Engineer: The target is a GHMP kinase C-terminal domain-containing protein from Cytophagales: MKTFVESEYEIHLDDSSSDFLHFVIKGPRTNFNISMKYWPQLRKLSSKYSSKGVLIHDMISHVEELTVSDYYSLASYVADAFKGIKQVYYREELPRLIKFAETVGLNKGLGSGGVFYTLDRAKAFLSAK

The starting design is an 87-residue minibinder: MSKEDIQIELLDLIGARLKKRFDPKSDAYHEALRIAPQKLDKLMKKAKKNGMSLAEMKAELEEEIDEVVKKVAKEDKKRKKGKKGKR

Backbone model:
């Protein structure tokens, strides 16, 4: 288990699985600016494990309201950054606009990922061939 | 009707109109999808300030998206014309 502490969040990485990297993001709150700090950091950290999928488990306590443009920009970034990487996002209480973010990702060719409503289904997706 | 409900309704409207005019895999579709959220967000701010109904918001968004579609289609045609010219 590796921990990366930043002023607004922490990233916990469990790299023990042969199938995927397990990232847990913790913090009191996120918004567009904070999200645009940790998503690039997740991508950089994952680059050292080129053959594994990536589970992003969002445990940030509060998601501040994002505009539709914010969701587009974040989803577009994530789709581009994780292109060719099996990537899954999970959060216990998903914002309703997350469905739009998923659509943006699919349109930009993030075909090996998605948003999941349970941790077990997210892990199963990453372990399937 | 919540703010998120309205945003989702407007996003569905955008999606339907874009798919009607552009192939979802095309550069034109992706460019229109990049611009359209900005129009939706601007409309949400206007509606909050002026007290617009959902029907009024849909009508105005349709006009805004039709203009986005027109602009993107014009730029896409211009790009394809340049490729045919082979410089």
């Amino acid at each position: 288990m590796k921990t990366f502490v930043e002023s607004e969040y922490e990233i916990h990485l469990d790299d023990s699985s042969s199938d995927f990297l397990h990232f847990v993001i913790k913090g009191p709150r996120t918004n567009f600016n904070i999200s645009m700090k940790y998503w690039p950091q997740l991508r950089k950290l994952s680059s050292k494990y080129s053959s594994k999928g990536v589970l992003i488990h969002d445990m940030i306590s509060h998601v501040e309201e994002l505009t539709v443009s914010d969701y587009y920009s974040l989803a577009s970034y994530v789709a581009d950054a994780f292109k060719g990487i099996k990537q899954v996002y999970y959060r216990e209480e998903l914002p309703r606009l997350i469905k739009f973010a998923e659509t943006v990702g699919l349109n930009k060719g993030l075909g090996s990922g998605g948003v999941f409503y349970t941790l077990d289904r997210a892990k199963a997706f990453l372990s399937a061939k | 009707m919540s703010k998120e409900d309205i945003q989702i309704e407007l996003l569905d409207l955008i999606g339907a109109r874009l798919k009607k005019r552009f192939d979802p895999k095309s550069d034109a579709y992706h460019e229109a999808l990049r611009i359209a959220p900005q129009k939706l967000d601007k409309l949400m701010k206007k509606a909050k300030k002026n007290g617009m109904s959902l029907a009024e918001m849909k009508a105005e968004l349709e006009e805004e998206i039709d203009e986005v579609v027109k602009k993107v289609a014009k730029e896409d045609k211009k790009r394809k014309k340049g490729k045919k010219g082979k410089r």

Where do they meet?

Analyst: The binder's first two helices cover the target's hydrophobic Val68, Tyr72, Leu97 and Phe100, bordered by its polar Glu65, Thr67, Ser69, Arg96 and Asn107. All structures and outcomes here are computed rather than measured. Each mutant is compared with the parent, the best design so far.

Engineer: What does glycine in place of the binder's Pro37 do to the complex?

Analyst: Nothing notable to its predicted strength, so proline stays. In helix 2, proline rests against the target's Val68, Ser69 and Tyr72, with a backbone hydrogen bond to Ser69. Glycine only grazes Val68 and Ser69, suggesting the ring is dispensable.

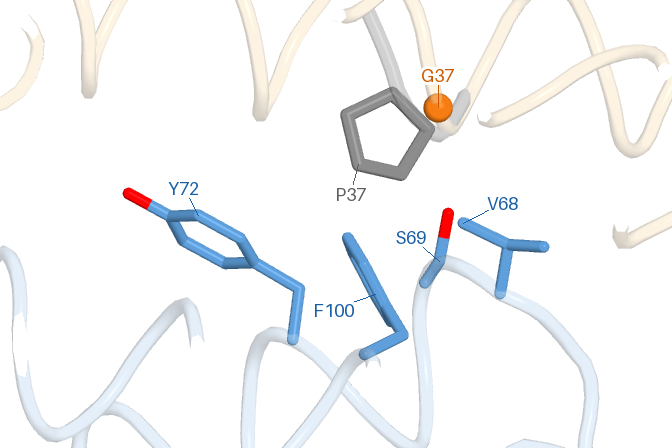
Glycine (orange) in place of Pro37 (gray), with target Val68, Ser69, Tyr72 and Phe100 (blue). The close-ups each come from a single predicted structure, whose polar contacts are dashed; only those that persist from model to model count as bonds in the text.

Engineer: With valine in place of Arg34, is binding tighter or looser?

Analyst: Much looser, as predicted. This helix 2 arginine lies against the target's Tyr72, while the mutant has no reliable placement. Valine's branching near the backbone may suit this helical position poorly.

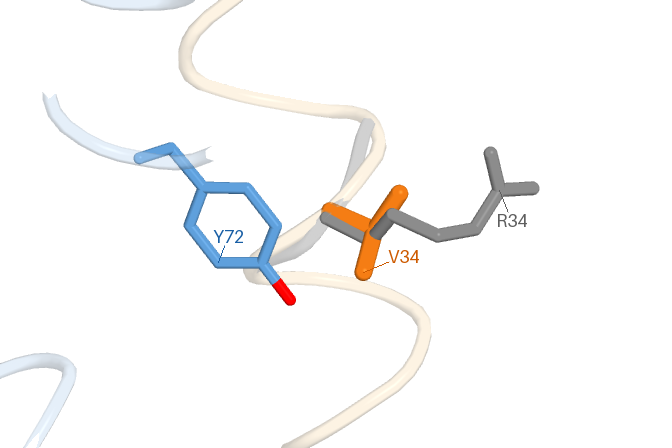
Valine in place of Arg34, overlaid on the parent's pose beside target Tyr72.

Engineer: How do you rate asparagine in place of Asp5?

Analyst: Neutral, by prediction. The salt bridge from helix 1 to the target's Arg96 becomes a hydrogen bond, so an uncharged partner seems sufficient.

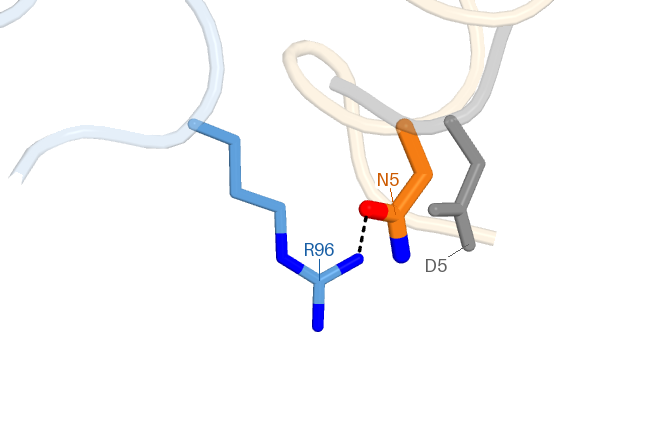
Asparagine in place of Asp5, with target Arg96.

Engineer: Proline in place of Asp41: better, worse or a tie?

Analyst: Far worse, as modelled. From helix 2, aspartate hydrogen-bonds to the target's Thr67 and Ser69 and the backbone of Val68 and Ser69. Proline's side chain cannot do that and may distort the helix. No dependable binding arrangement emerges.

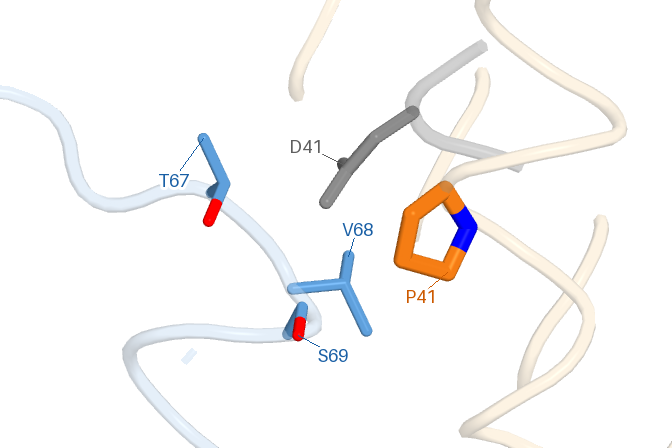
Proline in place of Asp41, with target Thr67, Val68 and Ser69.

Engineer: True or false: alanine in place of Leu40 favors binding.

Analyst: False; it is predicted to disfavor binding strongly. This helix 2 leucine meets the target's Val68, which alanine seems too short to hold. The binder shifts, its Leu11 leaving Val68 and its His30 leaving the target's Asn107.

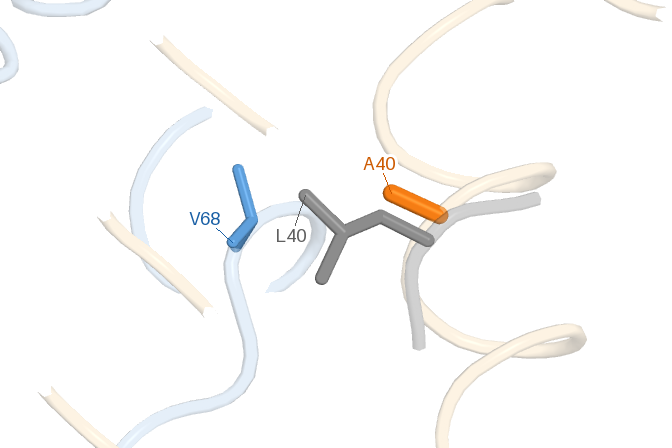
Alanine in place of Leu40, with target Val68.

Engineer: Does binding rise with threonine in place of Lys3?

Analyst: No, predicted binding stays flat. The salt bridge from helix 1 to the target's Glu65 gives way to a glancing contact, so that charge pair probably adds little.

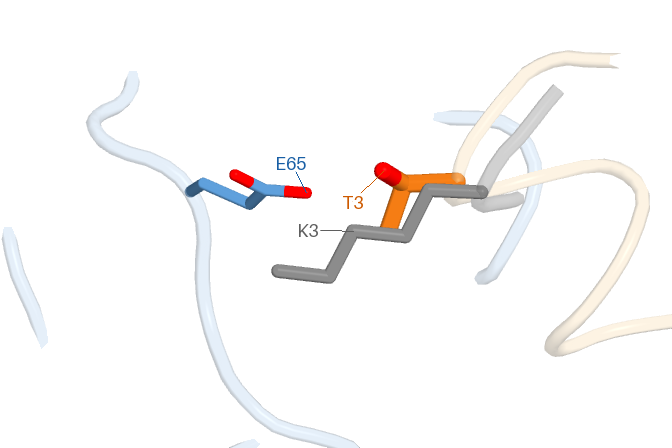
Threonine in place of Lys3, with target Glu65.

Engineer: What does tryptophan in place of Leu11 do to the complex?

Analyst: It greatly weakens the modelled complex. Both residues reach from helix 1 to the target's Val68 and Phe100, so the contacts don't explain the loss. The large ring may be hard to accommodate.

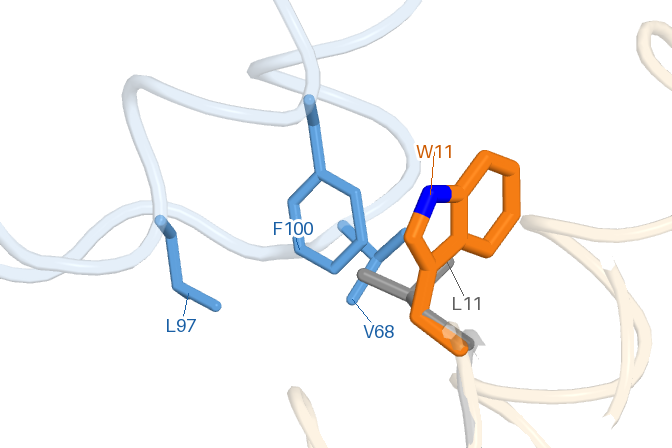
Tryptophan in place of Leu11, with target Val68, Leu97 and Phe100.

Engineer: Does isoleucine in place of Leu11 make binding tighter or looser?

Analyst: Tighter, by prediction, and this mutant becomes the parent. The target partners remain Val68 and Phe100. Since isoleucine matches leucine in size, its shape may fit them better.

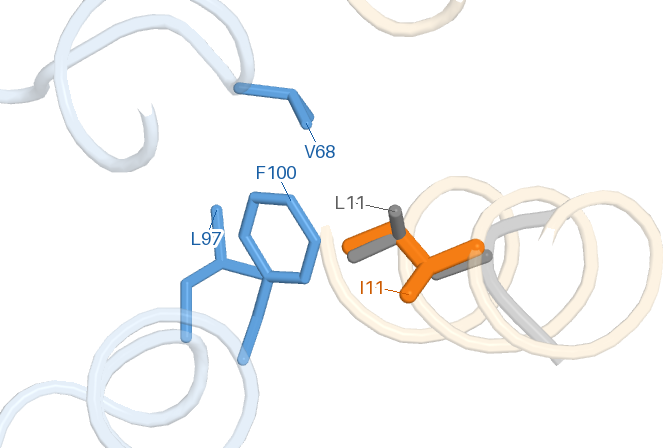
Isoleucine in place of Leu11, with target Val68, Leu97 and Phe100.

Engineer: How would you rate glutamine in place of Asp41?

Analyst: Very harmful to expected binding, leaving the binder's placement uncertain. Longer and uncharged, glutamine probably cannot reproduce aspartate's hydrogen bonds around the target's Thr67, Val68 and Ser69.

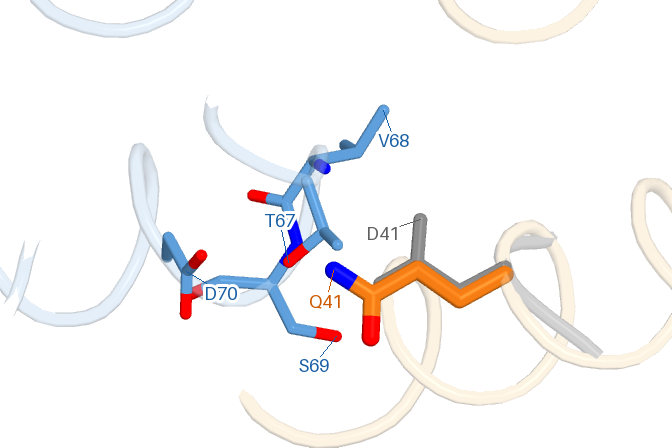
Glutamine in place of Asp41, overlaid on the parent's pose beside target Thr67, Val68, Ser69 and Asp70.

Engineer: Is phenylalanine in place of Leu40 better, worse or a tie?

Analyst: Much worse, as computed. Phenylalanine still meets the target's Val68, but the binder's Gln7 loses that residue, and its Gln38 loses a backbone hydrogen bond to the target's Ser69. The ring may crowd the interface.

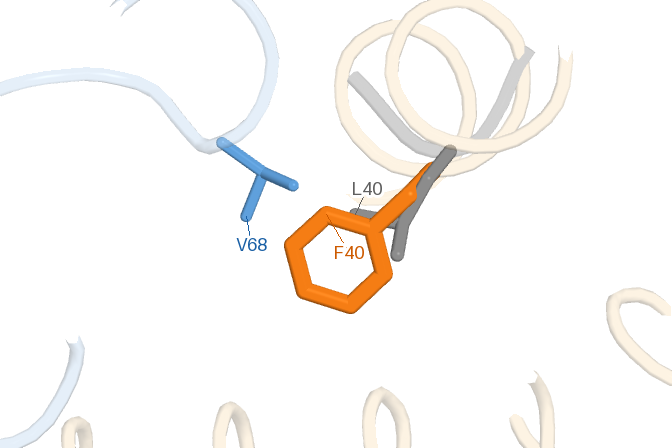
Phenylalanine in place of Leu40, with target Val68.

Engineer: True or false: isoleucine in place of Leu40 favors binding.

Analyst: False; predicted binding is about the same, so leucine stays. Contact with the target's Val68 persists. The binder's Glu4 and Ile11 gain the target's Leu97, perhaps offsetting a lost backbone hydrogen bond between binder Pro37 and target Ser69.

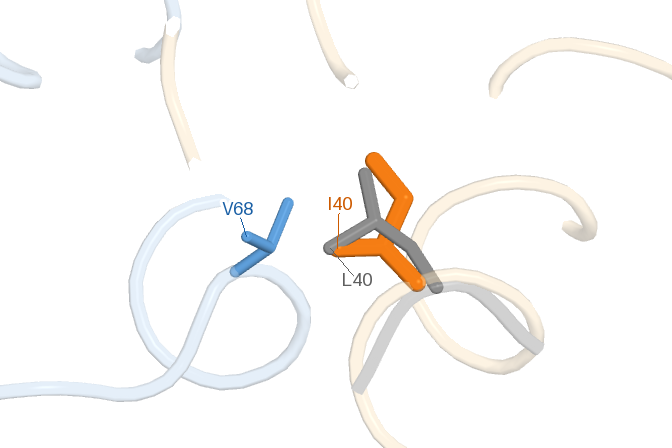
Isoleucine in place of Leu40, with target Val68.

Engineer: Does binding rise with asparagine in place of Lys25?

Analyst: No, it is expected to stay level. This loop lysine hydrogen-bonds to the backbone of the target's Leu106, whereas asparagine makes no lasting contact. The binder's His30 also leaves the target's Lys108. Neither contact appears essential.

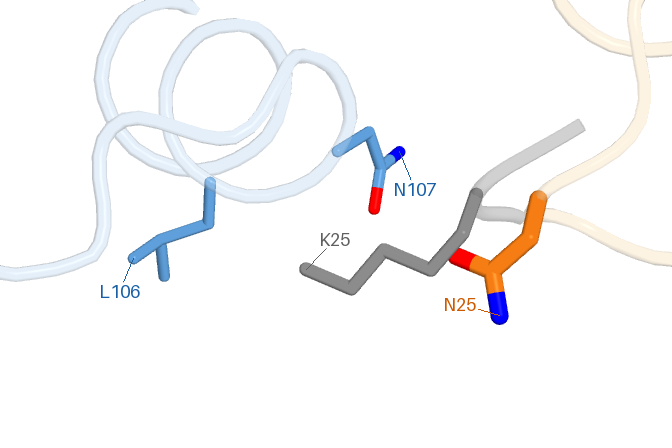
Asparagine in place of Lys25, with target Leu106 and Asn107.

Engineer: How does glutamine in place of Pro24 affect the complex's strength?

Analyst: Not notably, by prediction. The loop proline only brushes the target's Asn107, while glutamine hydrogen-bonds to it. That bond may merely replace one with water.

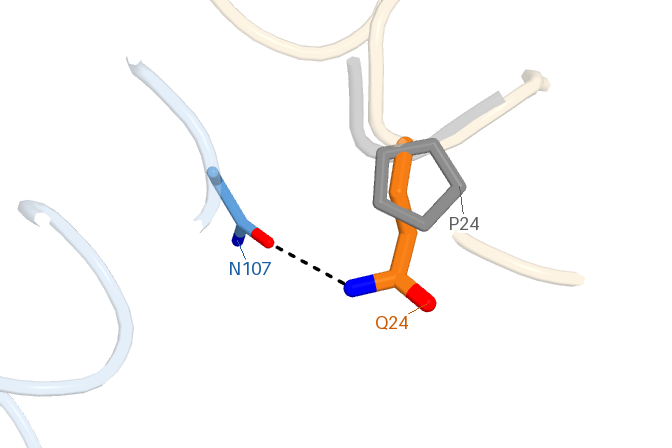
Glutamine in place of Pro24, with target Asn107.

Engineer: With alanine in place of Arg34, is binding tighter or looser?

Analyst: Neither; the mutant is predicted to bind about as well. Alanine keeps the contact with the target's Tyr72. This suggests valine's problem is its shape rather than the missing charge, though the two mutants have different parents.

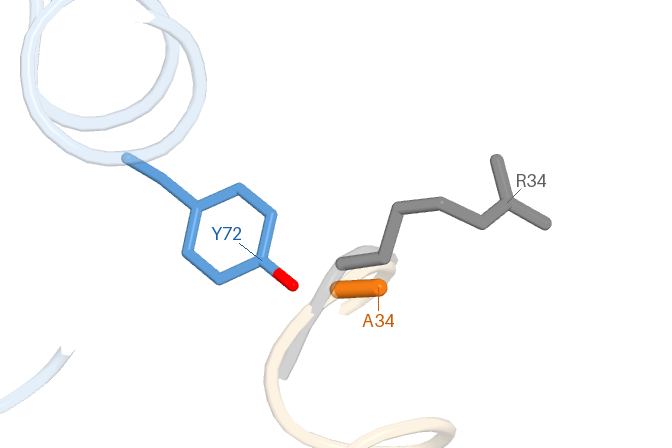
Alanine in place of Arg34, with target Tyr72.

Engineer: How does lysine in place of Pro24 rate?

Analyst: Most likely neutral, as modelled. Like proline, it only skims the target's Asn107, and the binder's His30 again loses the target's Lys108 without evident cost.

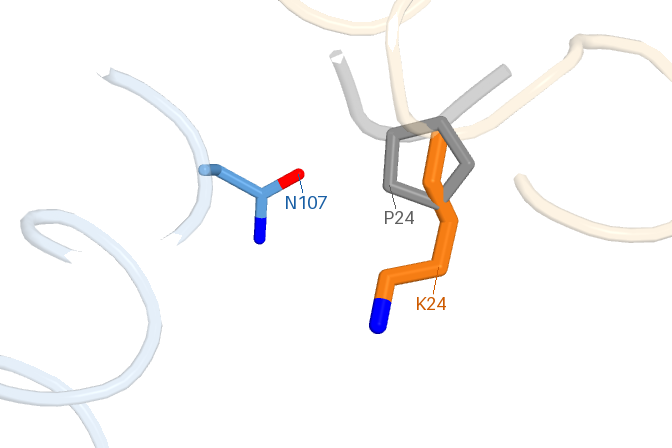
Lysine in place of Pro24, with target Asn107.

Engineer: Arginine in place of Lys3: better, worse or a tie?

Analyst: A predicted tie, so lysine stays. Arginine keeps the salt bridge to the target's Glu65 and also leans against it. The binder's Glu4 and Ile11 reach target Leu97, and its Gln7 hydrogen-bonds to target Leu66's backbone. Binder His30 loses its bond to target Asn107's backbone, possibly cancelling those gains.

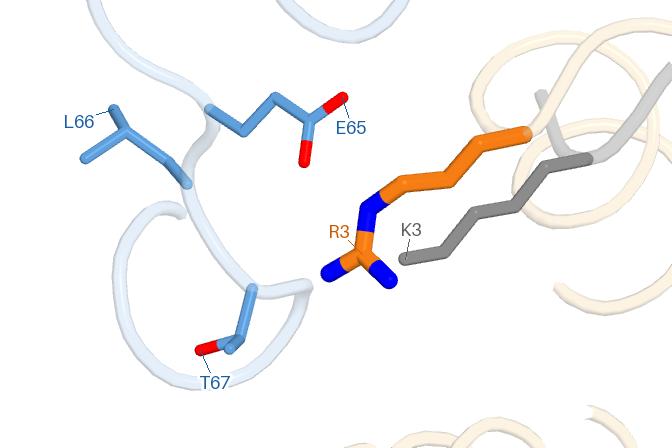
Arginine in place of Lys3, with target Glu65, Leu66 and Thr67.

Engineer: True or false: alanine in place of Pro37 favors binding.

Analyst: True, by prediction, and this mutant becomes the parent. Alanine keeps the target's Val68 but gives up Ser69 and Tyr72, so its contacts don't explain the gain. It favors helices more than proline or glycine does, and may steady helix 2.

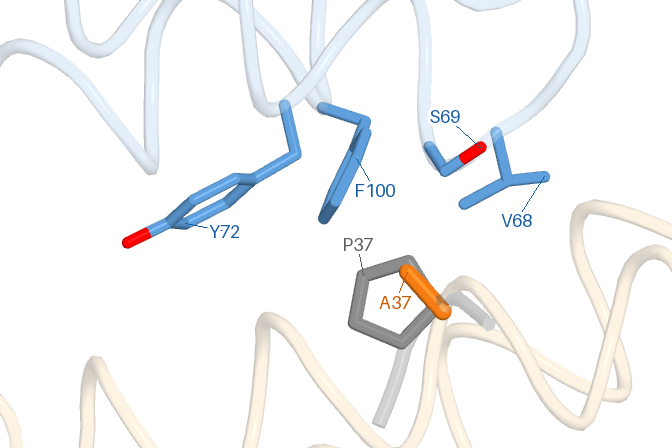
Alanine in place of Pro37, with target Val68, Ser69, Tyr72 and Phe100.

Engineer: Does binding rise with threonine in place of Asp41?

Analyst: No, predicted binding falls. Threonine touches the target's Thr67 and hydrogen-bonds to the backbone of Ser69, but aspartate's other bonds disappear. A hydroxyl seems only a partial substitute for the carboxylate.

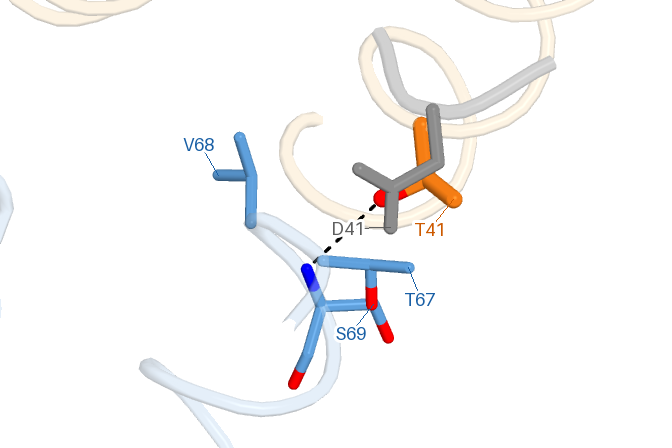
Threonine in place of Asp41, with target Thr67, Val68 and Ser69.

Engineer: Which design is best overall?

Analyst: The one carrying isoleucine in place of Leu11 and alanine in place of Pro37, predicted to bind far better than the start: MSKEDIQIELIDLIGARLKKRFDPKSDAYHEALRIAAQKLDKLMKKAKKNGMSLAEMKAELEEEIDEVVKKVAKEDKKRKKGKKGKR

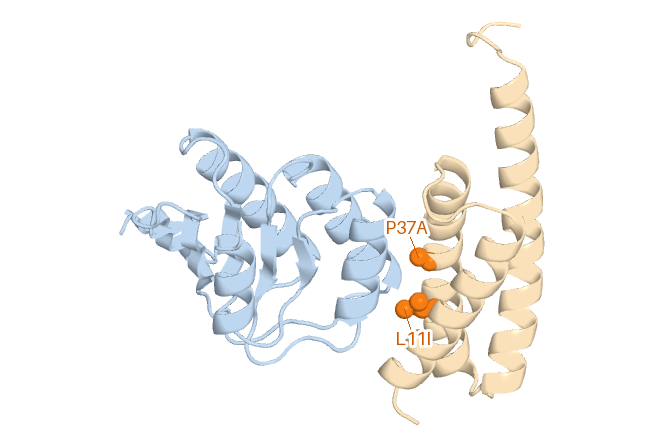
The final complex, with the target pale blue, the binder pale orange, and its Ile11 and Ala37 side chains as orange spheres.

Engineer: What does this target want from a binder?

Analyst: The predictions favor closely fitted aliphatic side chains around the target's Val68 and Phe100: isoleucine at binder position 11, leucine or isoleucine at 40, and alanine at 37. Beside them, they favor aspartate at 41, hydrogen-bonded to the target's Thr67 through Ser69. Either arginine or alanine at 34 serves against the target's Tyr72, while the polar contacts at binder positions 3, 5, 24 and 25 seem to matter little individually.

They disfavor aromatic bulk at 11 or 40, shrinking 40 to alanine, valine at 34, and trading the aspartate at 41 for proline, glutamine or threonine.